Scientist: The target is a mitochondrial 1-like threonine–tRNA ligase from Prunus, possibly a single domain of it: VLLSVCLLYCWNTTKGNGPSGLVHVRQIVCPVSHTALPYALQVRDQLHQAGYYVDVDTSDKTIQKKVRQAQMAQYNYILVVGAEEVQNGQVSVRVRDKGDVTVMSMEGLLQHFKDQVEAFH

The starting minibinder is: ELSFWDKYDAFDDKVKEVAKSSDESSEKERKALENIIKDADDLEEELEKIEEEEDIDEWMKKTMTKFFKKLKKAKDLKDIRKILFGD

Predicted complex (target, then binder):
Amino acid sequence: VLLSVCLLYCWNTTKGNGPSGLVHVRQIVCPVSHTALPYALQVRDQLHQAGYYVDVDTSDKTIQKKVRQAQMAQYNYILVVGAEEVQNGQVSVRVRDKGDVTVMSMEGLLQHFKDQVEAFH
Amino acid sequence: ELSFWDKYDAFDDKVKEVAKSSDESSEKERKALENIIKDADDLEEELEKIEEEEDIDEWMKKTMTKFFKKLKKAKDLKDIRKILFGD
């Protein structure tokens, strides 16, 4: 039951088969510090369960360097999680080319992606 | 010359090397800490002068400023390790 509905939406709207339909929505979770890494992995797992392809930066780089490198790699979404996000169940979302950072709950993030997939249709 | 990010990358590498050191010489640790604090202060001043260069937005400035300020308050390398690696 691994989120067949979300995969079908992405697959149908991009006319791709399986994972190739998610290829132009690149996301990475960047934990601010080692203490946020377990939460970052949970965020990835929840997004994977919803059918989204998500990377995690597990390195010991500073958050500034992680975000810089993700920008250079042209990720569409850079999801930053630090102590405040861990405590509040939130994610700081940076969208490529927007310049703004928005804090969302995990539920809000999932709804945001669902809305984006539906907008392509 | 060197961009802010080039300077930051060099600083980041230096701080991580010092933090992972098992060196037990108090004098070497004290000097390394003083050097880290001075470099952090210098980078913080440079960061405040950057406007649209290096793709540094307000979130990045705020985040880096907090990081530099934490480093400047460190009393020993254990504080540095906590700032870099948590706990």

What is the site like?

Colleague: It centers on a target helix bearing Q64, K65, V67, R68, Q71 and M72, with D60 and T62 in the preceding loop and V80, R94 and V101 nearby. The binder meets it mainly with helices 1 and 3. All structures and binding effects here are model predictions, so experiments might disagree.

Scientist: Trial 1 makes D9E and E54P. Binder D9 forms a salt bridge with target K65, while E54 has no lasting contact.

Colleague: The pair comes out ahead in the prediction and becomes the running best. E9 keeps the bridge. Binder W59 gains target I63, while binder T63 loses target Q64. Longer reach or a stiffer loop could help, but neither swap is isolated.

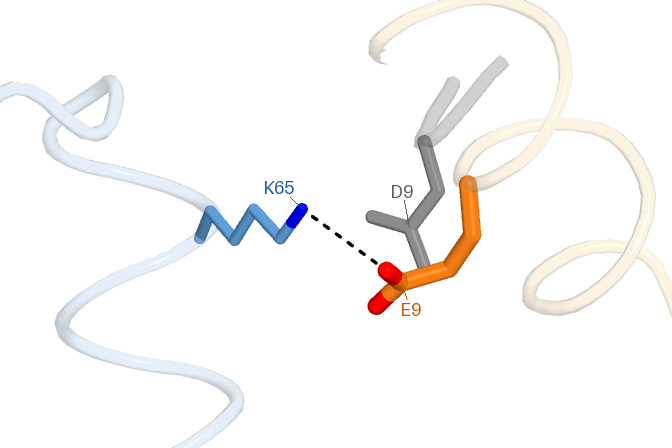
D9E beside target K65, with the old side chain gray, the new one orange and target residues blue. In every panel, a dashed line is a polar contact in that particular model; the discussion ignores those that don't recur across predictions.

Scientist: Trial 2 combines K16Q, M60E and F67L. Binder K16 pairs with target D60, M60 rests against target Q64 and V67, and F67 against target T62 and Q64.

Colleague: It falls far behind in the prediction. Q16 hydrogen-bonds to the target's D60 backbone, but the new E60 and L67 only graze the target. Lost nonpolar packing is a plausible cause.

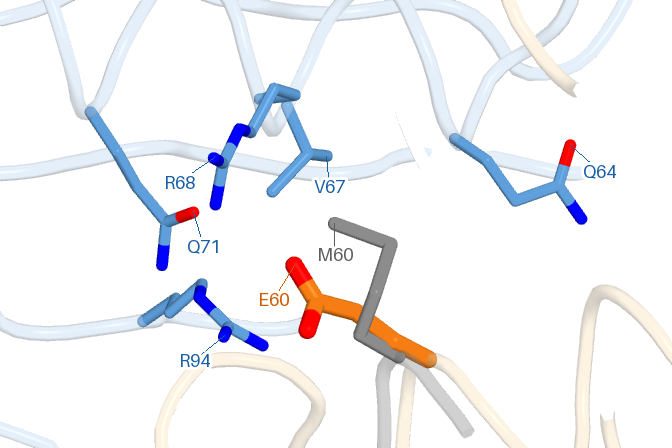
M60E with target Q64, V67, R68, Q71 and R94.

Scientist: Trial 3 has E9Q, at the bridge to target K65, and M60Q, over target Q64 and V67.

Colleague: That is predicted to be very damaging, with no reliable placement of the binder. Glutamine may be too polar beside target V67, though the swaps cannot be separated.

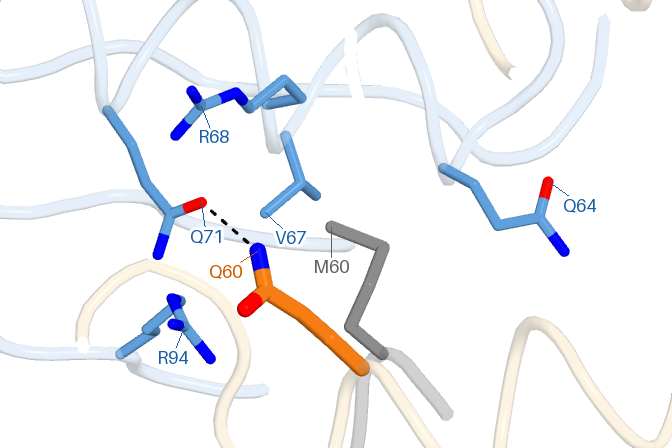
M60Q with target Q64, V67, R68, Q71 and R94.

Scientist: Trial 4 is E9D, D12M and D55N. Binder E9 and D12 bridge to target K65, while D55 pairs with target R68 and lies against Q71.

Colleague: The set is computed to be strongly unfavorable, and the binding mode is uncertain. The starting design already has D9, so suspicion falls more on removing two acids facing a positive surface.

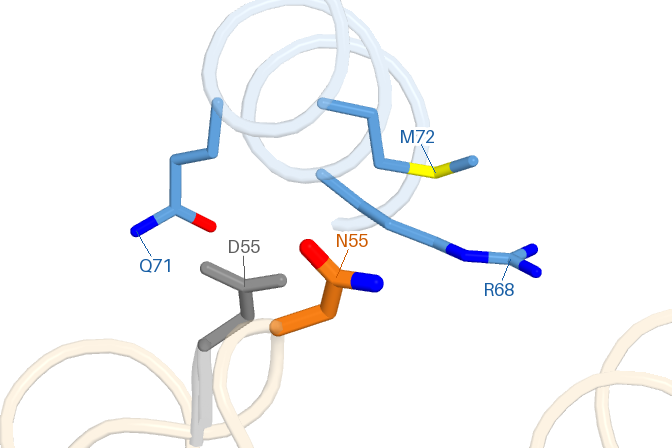
D55N with target R68, Q71 and M72.

Scientist: Trial 5 is E9W alone, replacing a partner of target K65.

Colleague: It is predicted to be tolerated, with no real change, and is not kept. The ring lies against target K65, R68 and Q69, so packing apparently offsets the lost salt bridge.

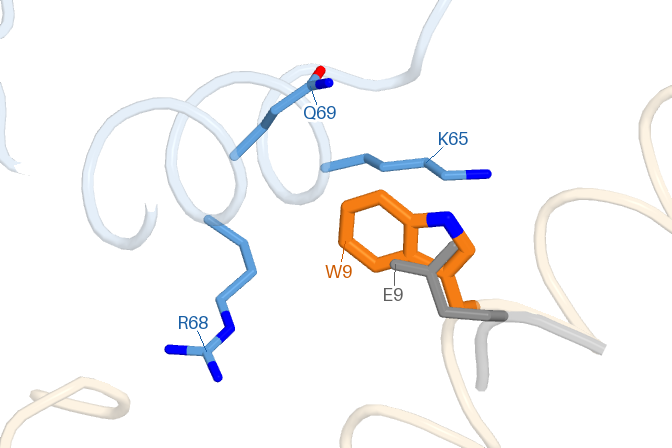
E9W with target K65, R68 and Q69.

Scientist: What about trial 6, with D13E, M60K and F67I? Binder D13 bridges to target K65, M60 covers target Q64 and V67, and F67 meets target T62 and Q64.

Colleague: It comes out far behind in the prediction, without a dependable pose. Every polar replacement of binder M60 so far fares badly, though always alongside other swaps.

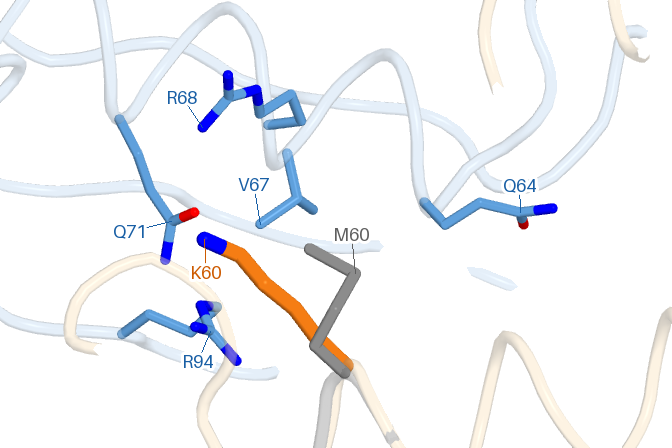
M60K overlaid on the earlier design's pose, with target Q64, V67, R68, Q71 and R94.

Scientist: Trial 7 tries F67L, F85V and D87N. Binder F67 sits against target T62 and Q64, F85 brushes target D60, and D87 has no stable partner.

Colleague: These are computed to be unfavorable. L67 just reaches target Q64, V85 skims target S33 and H34, and N87 skims target V32, I63 and Q64. Such glancing contacts may not replace an aromatic ring.

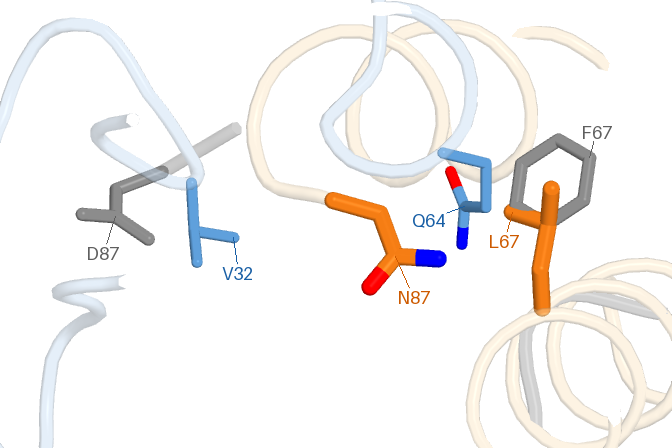
D87N and F67L with target V32 and Q64, the old binder overlaid on the new pose.

Scientist: Trial 8 pairs D12Q with W59V. Binder D12 bridges to target K65, and W59 covers target I63 and V67.

Colleague: The prediction puts it far behind, with no trustworthy complex. Valine probably covers too little of that hydrophobic patch, and the lost charge may contribute.

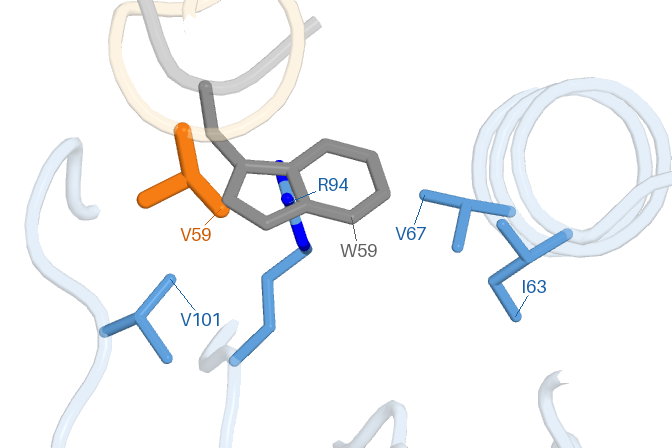
W59V with target I63, V67, R94 and V101.

Scientist: Trial 9 is D57E. Binder D57 forms a salt bridge with target R94.

Colleague: This is predicted to be severely damaging, leaving the binder's position unresolved. The charge is unchanged, so the bridge or its loop probably needs aspartate's shorter geometry.

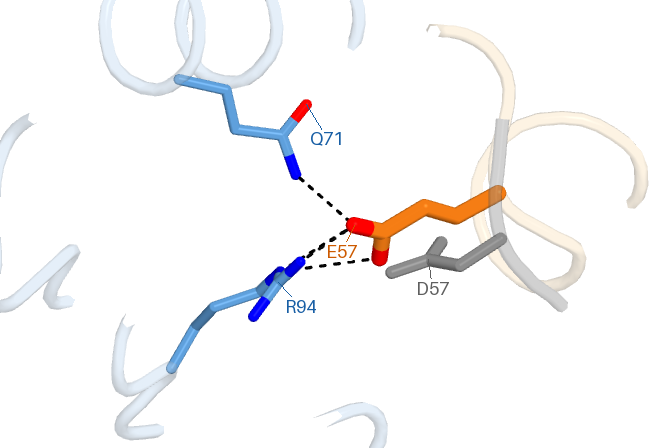
D57E with target Q71 and R94.

Scientist: Trial 10 is L84R, in helix 4, where the leucine lightly touches target D60 and T62.

Colleague: Arginine is predicted to be advantageous, giving a new running best. It hydrogen-bonds to the target's D60 backbone, which probably anchors this edge. Helix 1 also gains packing, although binder D12 loses its bridge to target K65.

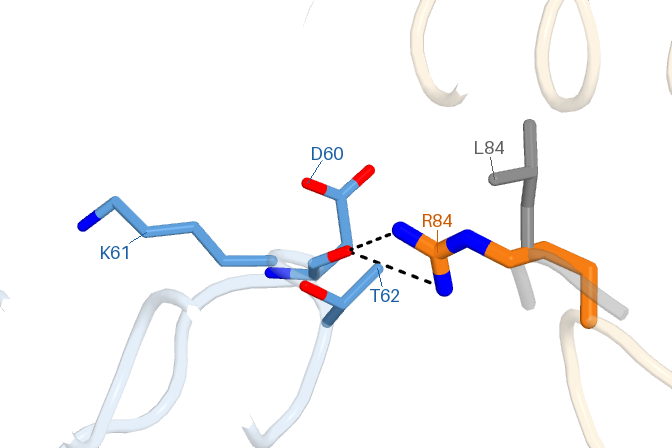
L84R with target D60, K61 and T62.

Scientist: Trial 11 brings Y8F, E45K and D55E. Binder Y8 touches target T62 and hydrogen-bonds to Q64, E45 has no regular contact, and D55 pairs with target R68.

Colleague: Together they are computed to be highly unfavorable, and no convincing pose emerges. Losing the tyrosine hydroxyl is one possible reason.

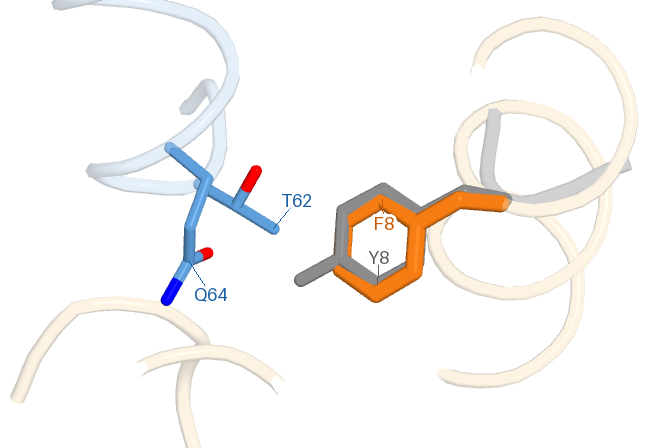
Y8F overlaid on the earlier design's pose, with target T62 and Q64.

Scientist: Trial 12 makes E1G and L47A. Neither binder residue keeps contact with the target.

Colleague: It lands far behind in the prediction, with no credible docking. The contacts do not explain this; perhaps L47 supports the binder's fold.

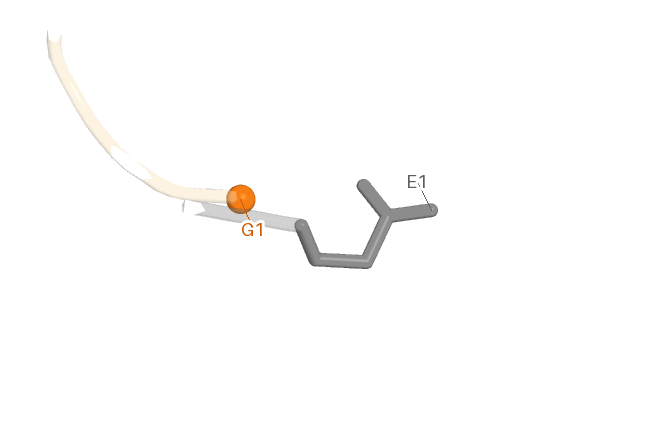
E1G overlaid on the earlier design's pose, with no target residue close enough to draw.

Scientist: Trial 13 is W59D. The tryptophan lies across target I63, Q64 and V67.

Colleague: The swap is predicted to be heavily damaging. D59 bridges to target R94 and touches V101, but that apparently cannot replace a large nonpolar surface. The result with valine fits this reading.

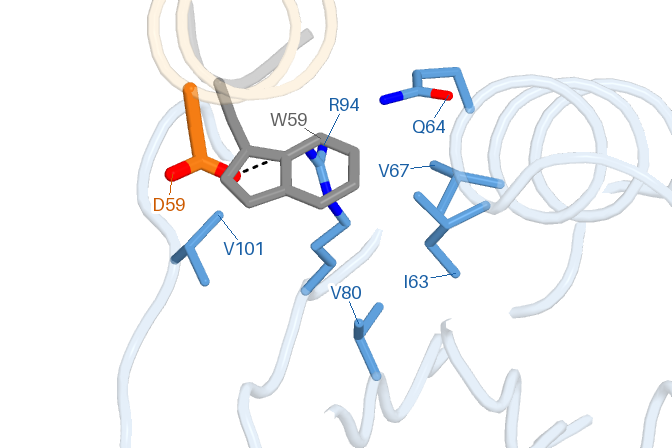
W59D with target I63, Q64, V67, V80, R94 and V101.

Scientist: Trial 14 combines W5M, Y8F and E53D. Binder W5 leans on target Q64 and R68, Y8 engages target T62 and Q64, and E53 lacks a steady partner.

Colleague: It is computed to be very unfavorable, and its placement is unreliable. Both trials containing Y8F fare badly, suggesting the hydroxyl matters, but losing the W5 ring could also hurt.

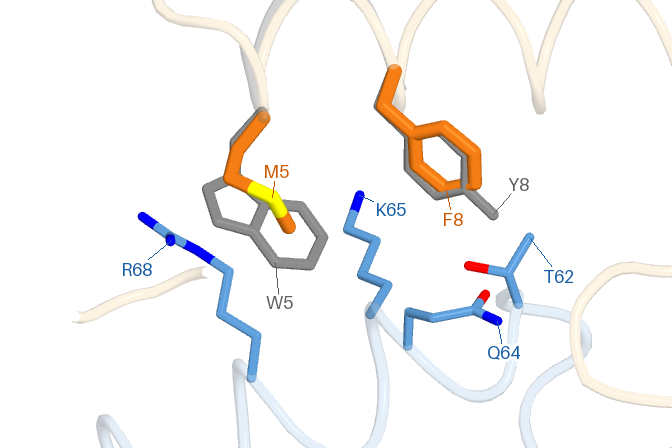
W5M and Y8F overlaid on the earlier design's pose, with target T62, Q64, K65 and R68.

Scientist: Trial 15 has D42K, D55F and F85R. Binder D42 makes no lasting contact, D55 bridges to target R68, and F85 grazes target S33.

Colleague: This comes out ahead in the prediction and is the new running best. F55 lies against target R68, Q71 and M72, while binder E9 moves its bridge from target K65 to R68. R85 skims target V32, S33 and H34, and K42 stays clear. The ring's packing is a likely contributor, though it is not isolated.

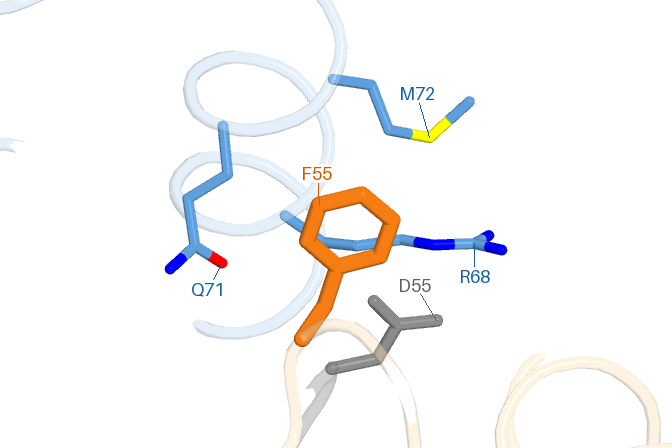
D55F with target R68, Q71 and M72.

Scientist: Trial 16 is E29T, F67Y and L71M. Of these binder residues, only F67 reaches the target, lightly, at T62 and Q64.

Colleague: The combination is computed to be favorable and takes over as the running best. The swapped positions keep much the same contacts, so they do not explain the gain. Binder E9 now bridges to both target K65 and R68, though binder K16 comes close to the like-charged K65.

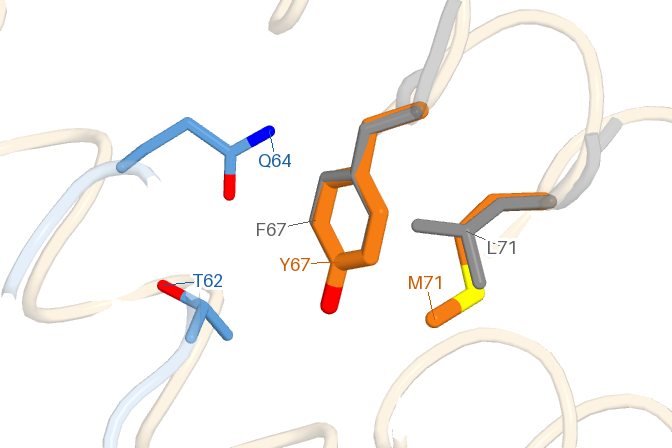
F67Y and L71M with target T62 and Q64.

Scientist: Trial 17 makes E9L and F55D. Binder E9 pairs with target K65 and R68, and F55 covers target R68, Q71 and M72.

Colleague: The prediction places it behind. L9 only rests against target K65, and binder D12 loses that lysine. D55 bridges to target R68 but gives up Q71 and M72. Lost bridges and lost packing may both count.

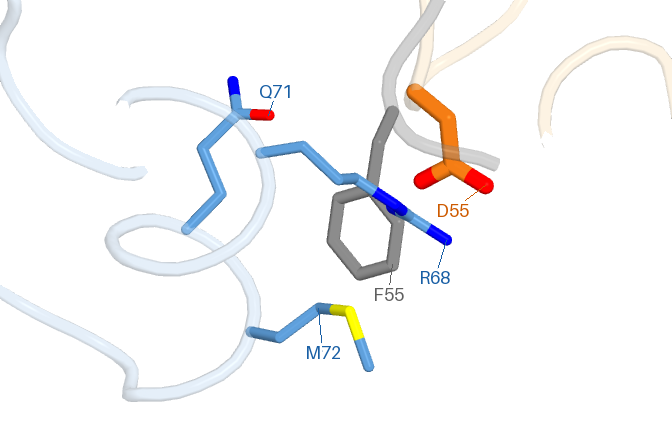
F55D with target R68, Q71 and M72.

Scientist: Which design is best overall?

Colleague: The one from trial 16, carrying D9E, E29T, D42K, E54P, D55F, F67Y, L71M, L84R and F85R. It comes out far ahead of the start in the prediction, with a confidently modelled interface: ELSFWDKYEAFDDKVKEVAKSSDESSEKTRKALENIIKDADKLEEELEKIEEEPFIDEWMKKTMTKYFKKMKKAKDLKDIRKIRRGD

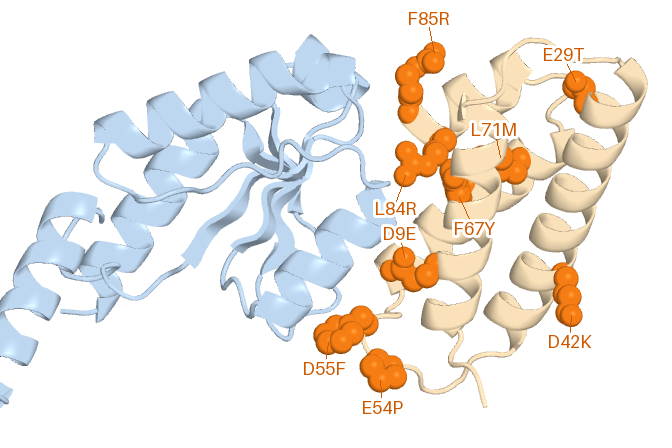
The final complex, with the target pale blue, the binder pale orange and side chains changed from the start as orange spheres.

Scientist: So what does this target want from a binder?

Colleague: The predictions favor a large hydrophobic side chain at binder position 59, over target V67, V80 and V101. They also favor a short acid at 57 for target R94, and arginine at 84 for the target's D60 backbone. Acids at binder 9 and 12 suit the target's K65 and R68 surface, though tryptophan is tolerated at 9.

With less certainty, because the swaps come in groups, they favor binder W5 and F55 against target R68, the Y8 hydroxyl near target T62 and Q64, M60 over target V67, and an aromatic at binder 67. They argue against shrinking or charging binder W59, lengthening D57, making M60 polar, or assuming that residues outside the interface are free to change.